Substitutions in a nanobody directed at a bacterial HTH arsR-type domain-containing protein

Target, HTH arsR-type domain-containing protein: MHLITVKLEEVFQALADRTRIRIMRLLVDTGEEICLCELVDSLQELQYKLSRHLKTLRQAGLLTTIKDGRWLYHRLVTGSPTMGPLSDLIRSVPDEDDVFSGDLARFRERICLREDGRCRVGIQTSDLATGAR

Starting nanobody, numbered sequentially along the chain: QVQLVESGGGLVQAGGSLRLSCTASGYDYPFDAMAWYRQAPGKERELVAAIMLSGSTYYADSVKGRFTISRDNTKNTVSLQMDSLKPEDTAVYYCNAVDSTPGRGGPIYFWGQGTQVTVSS

The predicted pose of the binder on its target:
Amino acid sequence: MHLITVKLEEVFQALADRTRIRIMRLLVDTGEEICLCELVDSLQELQYKLSRHLKTLRQAGLLTTIKDGRWLYHRLVTGSPTMGPLSDLIRSVPDEDDVFSGDLARFRERICLREDGRCRVGIQTSDLATGAR
Amino acid sequence: QVQLVESGGGLVQAGGSLRLSCTASGYDYPFDAMAWYRQAPGKERELVAAIMLSGSTYYADSVKGRFTISRDNTKNTVSLQMDSLKPEDTAVYYCNAVDSTPGRGGPIYFWGQGTQVTVSS
Repeated sequence: MHLITVKLEEVFQALADRTRIRIMRLLVDTGEEICLCELVDSLQELQYKLSRHLKTLRQAGLLTTIKDGRWLYHRLVTGSPTMGPLSDLIRSVPDEDDVFSGDLARFRERICLREDGRCRVGIQTSDLATGAR
Repeated sequence: QVQLVESGGGLVQAGGSLRLSCTASGYDYPFDAMAWYRQAPGKERELVAAIMLSGSTYYADSVKGRFTISRDNTKNTVSLQMDSLKPEDTAVYYCNAVDSTPGRGGPIYFWGQGTQVTVSS
């Protein structure tokens, strides 16, 4: 990895969004690498919006992306001295209106559709199940 | 030791029906999901249907409207009602159960040995 140090103000700018906090909270709470389709079903947000949010988080050095076949897996960056304290902060955010717990509950079900730990099925939300793409 | 046992497979004419059943033993509480996979000769194993602890279901496009998955959480039993069977449904059907508790490096999967379903034309 090249030595581009992510500045703290860039990190806070990337986290100044409710949806990006939900993404980070889910990754912190689960410790899992997560496909975009799983994030869509877990957060109940449109695919293109989540894709842009993931790009923002990645550019701030908070996520890495691993390609395996047609699937992209997103995970928290490890080995950074700021990620531990930052993860603790994310973990400490109050769960008003059960938003984070709802995301987690849907994720726990959604991840069960993997085969041998790998994503195999696309988005399952009711809107996409009707073929409205 | 968790063990999954399938039953209900067999030979059936096209257009007919079968009901598969699978019971898990050696697990003290309900699985987060139970599912049926199938594998035809020379093909990759595919997810056919899944049912979550919440009752939410998934079906592969090829079986929607013909297959119905259900579970009994108190017995850790999953069933697959297969109607309007086609020769293309011929495969070994595997029961699957999933523990998706976070923080264990991903879900833990338990598999049955499989039951043969053969649909003659």

All structures and binding outcomes described here were predicted by computation, and none was measured.

1. S56P+G105M gave a much poorer predicted binder than the starting nanobody. Binder Ser56 in CDR2 had only grazed target Glu109, as Gly105 in CDR3 had grazed target Glu32. The variant could not be placed reliably on the target, so neither substitution could be singled out, and both were dropped.

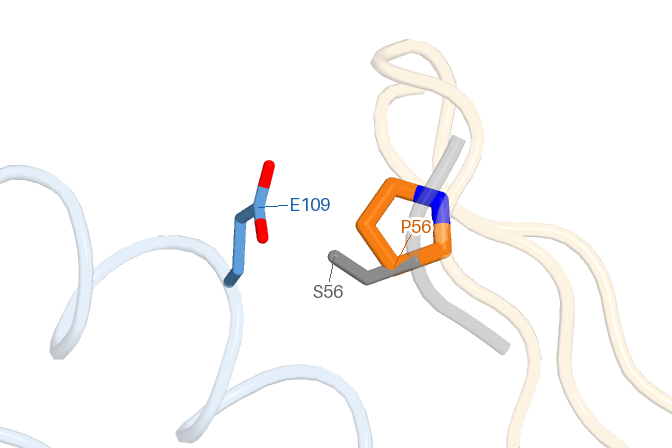
S56P near target Glu109, with the old side chain gray, the new one orange and target residues blue. Only one of the repeated predictions is pictured each time, with dashes for its possible hydrogen bonds; a bond that most other predictions lack is treated as absent in the text.

2. With Y109H, the modelled interaction got stronger. In CDR3, binder Tyr109 had lain loosely against target Ile111, Arg114, Asp116 and Gly117, whereas histidine hydrogen-bonded to the backbone of Arg114. The smaller polar ring probably suited this spot because it exchanged glancing contacts for a directed bond. This variant became the parent sequence.

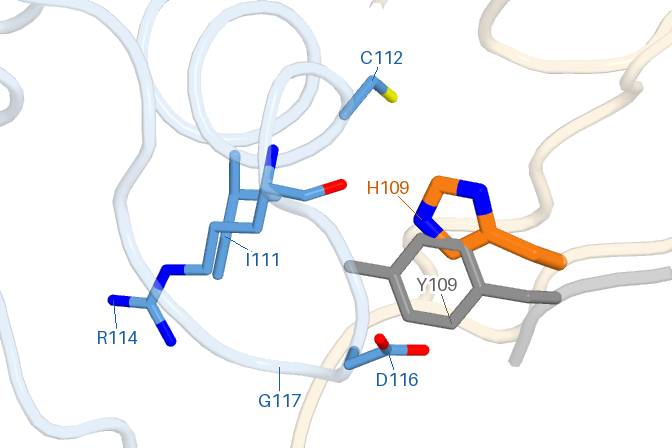
Y109H beside target Ile111, Cys112, Arg114, Asp116 and Gly117.

3. G105M+P107L, both in CDR3, made the modelled interaction far weaker. Binder Pro107 had rested on target Ile111, and Gly105 had skimmed Glu32, but no dependable arrangement emerged for the variant, and it was discarded. G105M had also featured in step 1, hinting that methionine was poorly tolerated there, although it was never tested alone.

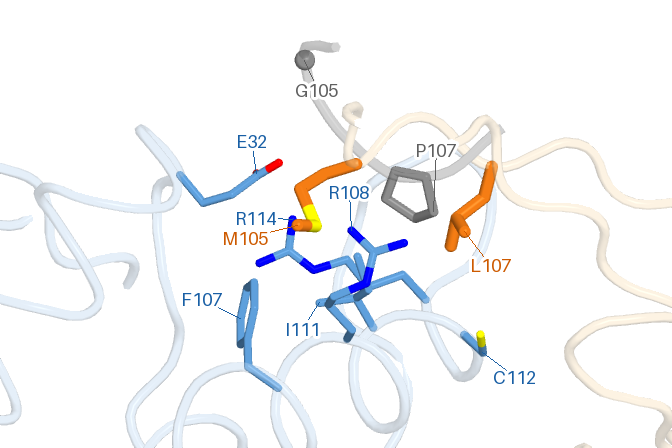
P107L and G105M with target Glu32, Phe107, Arg108, Ile111, Cys112 and Arg114.

4. G55L+P107L was a much poorer predicted binder. In the parent sequence, Gly55 in CDR2 had no persistent contact with the target, while Pro107 lay against target Ile111. The position of the double variant on the target was uncertain, leaving no contacts to explain the loss. The parent sequence was retained.

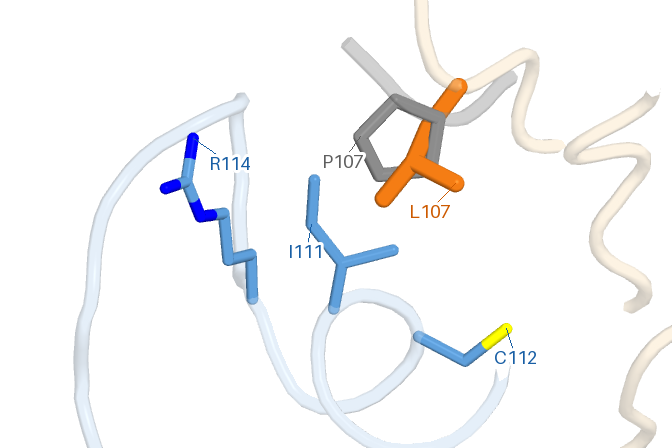
P107L beside target Ile111, Cys112 and Arg114.

5. G55L+S56P strengthened the modelled interaction. Where glycine had made no lasting contact, binder Leu55 packed against target Asp41, Arg106, Glu109 and Arg110 and formed a backbone hydrogen bond to Glu109. Pro56 met target Gln124 in place of serine's faint touch on Glu109, and binder Leu53 gained packing and a backbone bond with Glu109. These gains apparently outweighed the loss of packing by binder Tyr37 on Glu115, Met52 on Cys112 and Tyr58 on Leu113. Leucine plausibly covered the hydrocarbon portions of the charged side chains while proline stiffened the loop. Both were carried forward, although each had fared badly with a different partner.

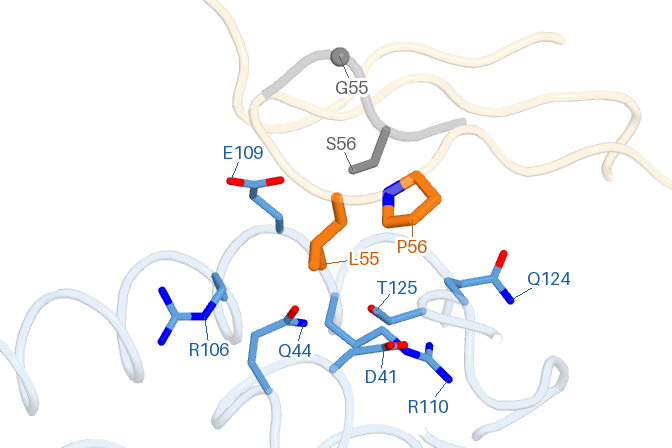
G55L and S56P with target Asp41, Gln44, Arg106, Glu109, Arg110, Gln124 and Thr125, the old binder superimposed on the new pose.

6. The modelled interaction became far weaker with S54N+S100R, and the pair was dropped. In CDR2, Asn54 preserved both of serine's hydrogen bonds to target Glu109 and added packing there and on Arg106. In CDR3, Arg100 lost the packing and hydrogen bonds that Ser100 had made with target Arg108, possibly through repulsion between like charges. Binder Leu53 and Leu55 also lost contacts with Glu109. New bonds from framework Tyr37 to the backbone of target Cys112 and Arg114 evidently did not compensate.

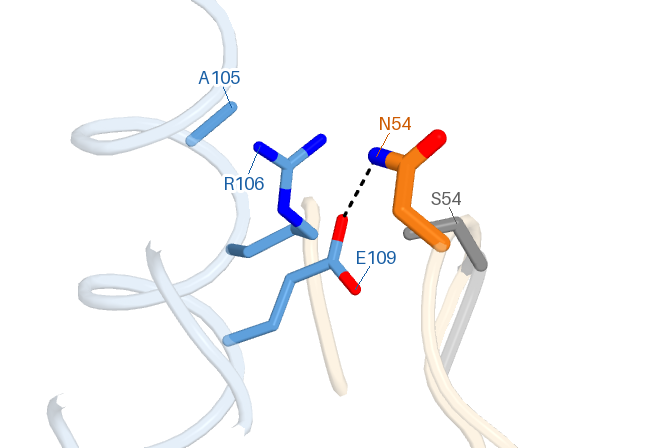
S54N beside target Ala105, Arg106 and Glu109.

7. S54T+P107L produced a better predicted binder, which became the parent sequence. Thr54 kept the backbone and side-chain hydrogen bonds to target Glu109, while Leu107 extended proline's packing on Ile111 to include Cys112, a suitable surface for an aliphatic side chain. Binder Pro102 gained contact with target Thr30 and Phe107, and Gly103 bonded through its backbone to Glu32, although Leu53 stopped packing on Glu109. The contrast with steps 3 and 4 suggested that the effect of P107L depended on the accompanying residues.

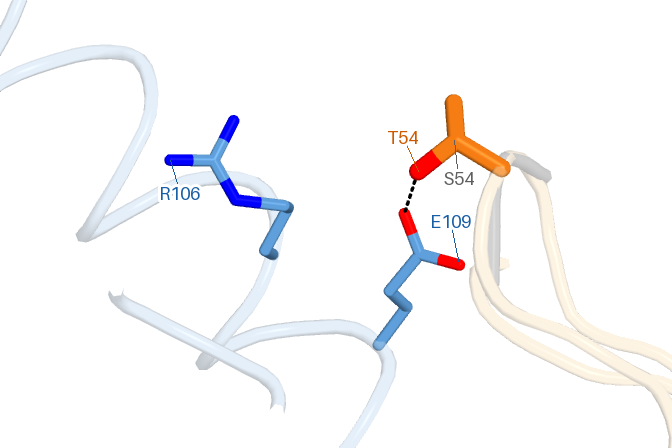
S54T beside target Arg106 and Glu109.

8. P30S+L55G weakened the modelled interaction greatly and was not kept. Binder Pro30 in CDR1 had no regular target contact, whereas Leu55 had packed on Asp41, Arg106, Glu109 and Arg110. No convincing placement was found for the variant. Removing the leucine was the likelier cause, but an effect of Ser30 on loop shape could not be excluded.

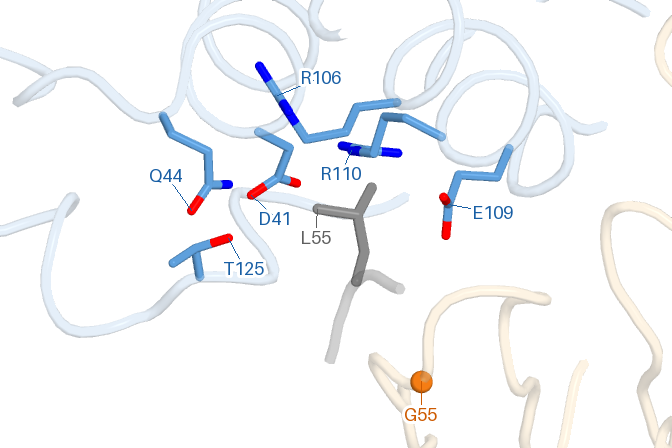
L55G with target Asp41, Gln44, Arg106, Glu109, Arg110 and Thr125, the variant superimposed on the earlier design's pose.

9. For A33M+M52L, the modelled interaction was stronger. In CDR1, Ala33 had reached only target Cys112, while the longer Met33 covered Leu113 as well. In CDR2, Leu52 retained methionine's packing on Glu109 but gave up Leu113. Contact with Leu113 thus passed from one loop to the other, perhaps giving a closer hydrophobic fit. Both substitutions entered the parent sequence.

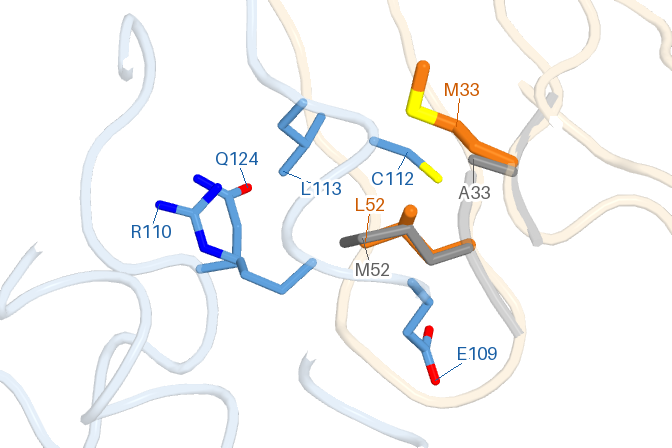
M52L and A33M with target Glu109, Arg110, Cys112, Leu113 and Gln124.

10. T54I+G105A was a poorer predicted binder and was set aside. Ile54 packed on target Ala105, Arg106 and Glu109 and kept the backbone bond, but lacked the hydroxyl through which threonine had bonded to Glu109. Binder Ala105 only brushed target Glu32, where glycine had made no consistent contact. Leu55 also lost packing on Glu109, and Pro56 on Thr125. The missing hydroxyl was a plausible cause, though not an isolated one.

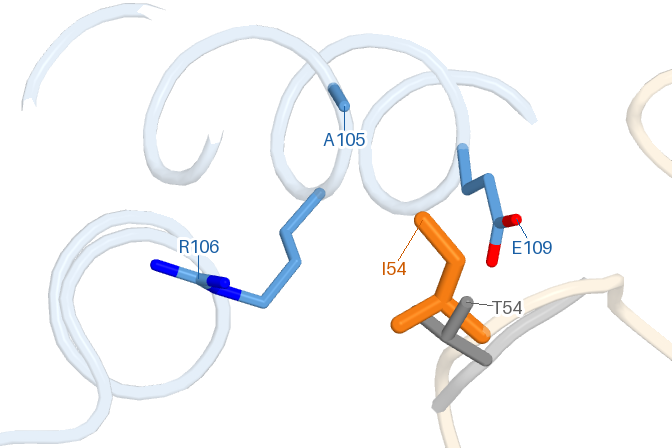
T54I beside target Ala105, Arg106 and Glu109.

11. L53H+P56N led to a far weaker modelled interaction. In CDR2, Leu53 had bonded through its backbone to target Glu109, and Pro56 had rested against Gln124 and Thr125. The variant had no well-defined position on the target and was rejected. The two polar replacements may have disturbed the loop shape that presented the backbone to Glu109.

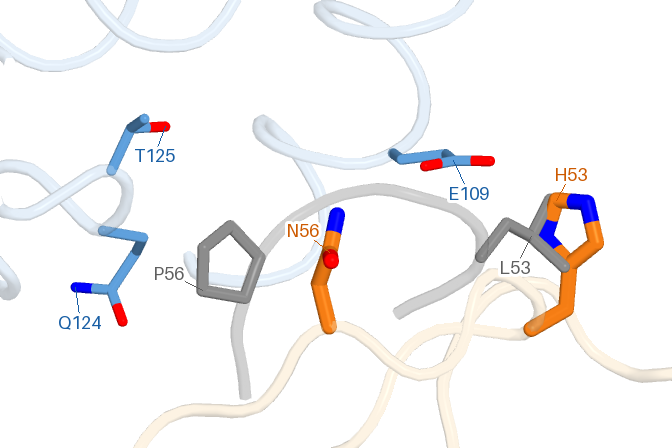
L53H and P56N with target Glu109, Gln124 and Thr125.

12. S100Y+L107I left the modelled interaction essentially unchanged. Ser100 had contacted only target Arg108, whereas Tyr100 hydrogen-bonded to Glu32, bonded through its backbone to Arg108, and packed on both, along with Phe107 and Ile111. Ile107 kept Ile111 but exchanged Cys112 for Arg114. Binder Asp32 gained packing on Arg108, and Pro56 lost Thr125. The broader contact brought no net predicted benefit, so the parent sequence stood.

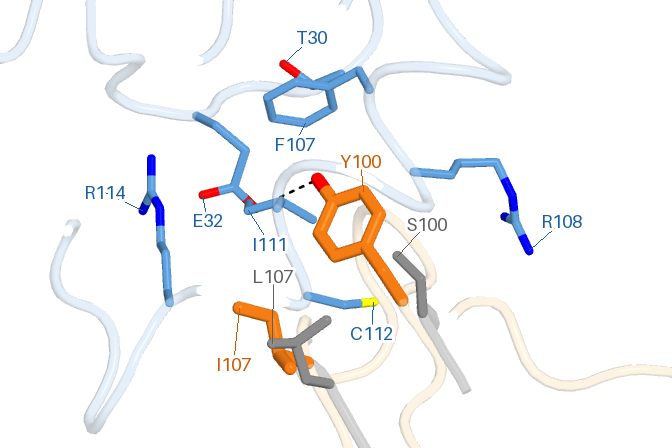
S100Y and L107I with target Thr30, Glu32, Phe107, Arg108, Ile111, Cys112 and Arg114.

13. T57H+S100G was a comparable predicted binder and was not adopted. His57 in CDR2, like threonine, scarcely reached target Gln124, and Pro56 lost Thr125. Gly100 gave up serine's packing and hydrogen bond with Arg108, but neighbouring binder residues engaged that arginine instead: Asp99 by a salt bridge, Thr101 by a hydrogen bond and Asp32 by packing. This compensation may explain why serine was dispensable.

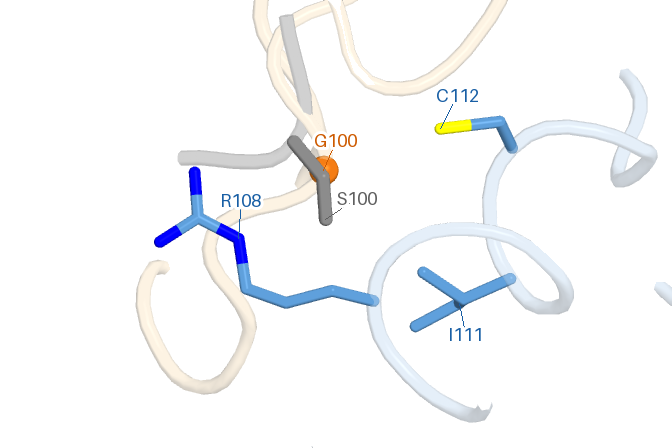
S100G beside target Arg108, Ile111 and Cys112.

14. With Y58I+V98S, the modelled interaction got weaker, and the pair was discarded. Tyr58 in CDR2 had packed on target Val121 and Gln124; isoleucine kept Gln124 but traded Val121 for Leu113. Ser98 in CDR3 still touched Cys112, though with less nonpolar surface than valine, and Pro56 lost Thr125. Either smaller side chain could have loosened the packing.

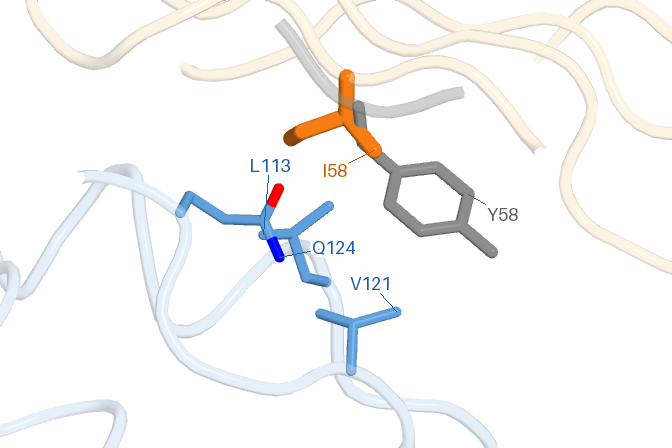
Y58I beside target Leu113, Val121 and Gln124.

15. A50F+L107V yielded a poorer predicted binder and was not retained. Phe50 in CDR2 packed on target Leu113, which alanine had hardly reached, and Val107 kept leucine's contacts with Ile111 and Cys112. Binder Asp32 and Leu53 gained packing on Arg108 and Glu109, respectively, but Tyr58 lost both Val121 and Gln124. The bulky phenylalanine may have displaced Tyr58, or the shorter valine may have packed less fully.

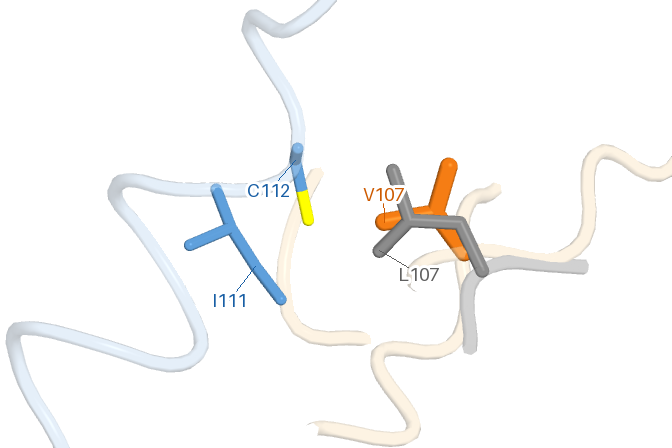
L107V beside target Ile111 and Cys112.

16. L55F alone weakened the modelled interaction and was dropped. Phenylalanine reproduced leucine's packing on target Asp41, Arg106, Glu109 and Arg110, and its backbone bond to Glu109. However, binder Pro56 lost Thr125, Tyr58 lost Gln124, and Ser100 lost its bond to the Arg108 backbone, while only Leu52 gained a contact, with Leu113. The larger ring probably shifted the binder at the expense of the surrounding fit.

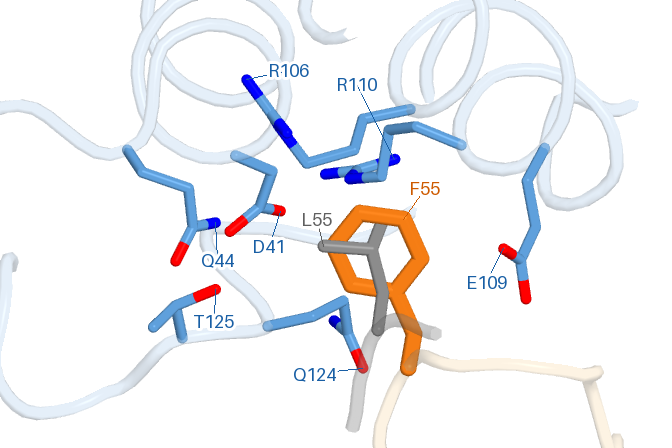
L55F with target Asp41, Gln44, Arg106, Glu109, Arg110, Gln124 and Thr125.

The best design came from step 9 and carried A33M+M52L+S54T+G55L+S56P+P107L+Y109H. It was a far better predicted binder than the starting nanobody, and its interface was modelled with confidence, although the His109 bond from step 2 was no longer among its main contacts.

Final sequence: QVQLVESGGGLVQAGGSLRLSCTASGYDYPFDMMAWYRQAPGKERELVAAILLTLPTYYADSVKGRFTISRDNTKNTVSLQMDSLKPEDTAVYYCNAVDSTPGRGGLIHFWGQGTQVTVSS

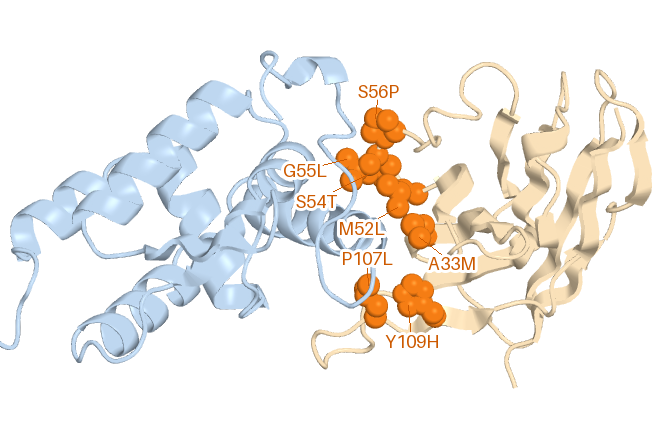
The whole final complex, with the target pale blue, the binder pale orange and side chains that differ from the start as orange spheres.

Overall, the predictions favored a binder centred on the target helix around Glu109, with the backbone of CDR2 residues 53 to 55 hydrogen-bonded to that glutamate. They favored a small hydroxyl side chain at binder position 54, leucine rather than phenylalanine at 55, and Pro56 and Tyr58 against the target loop bearing Val121, Gln124 and Thr125. Target Ile111, Cys112 and Leu113 were best served by nonpolar binder residues, namely Met33, Val98 and Leu107, with Leu52 nearby on Glu109. Histidine was preferred to tyrosine at binder position 109. Position 100, facing target Arg108, accepted serine, tyrosine or glycine in the combinations tried.

The predictions argued against arginine at binder position 100, methionine at 105, reverting Leu55 to glycine, polar replacements at 53 and 56, and extra bulk at 50, though each was tested only alongside another substitution. Added contacts did not ensure a stronger modelled interaction, and several substitutions fared differently with different partners.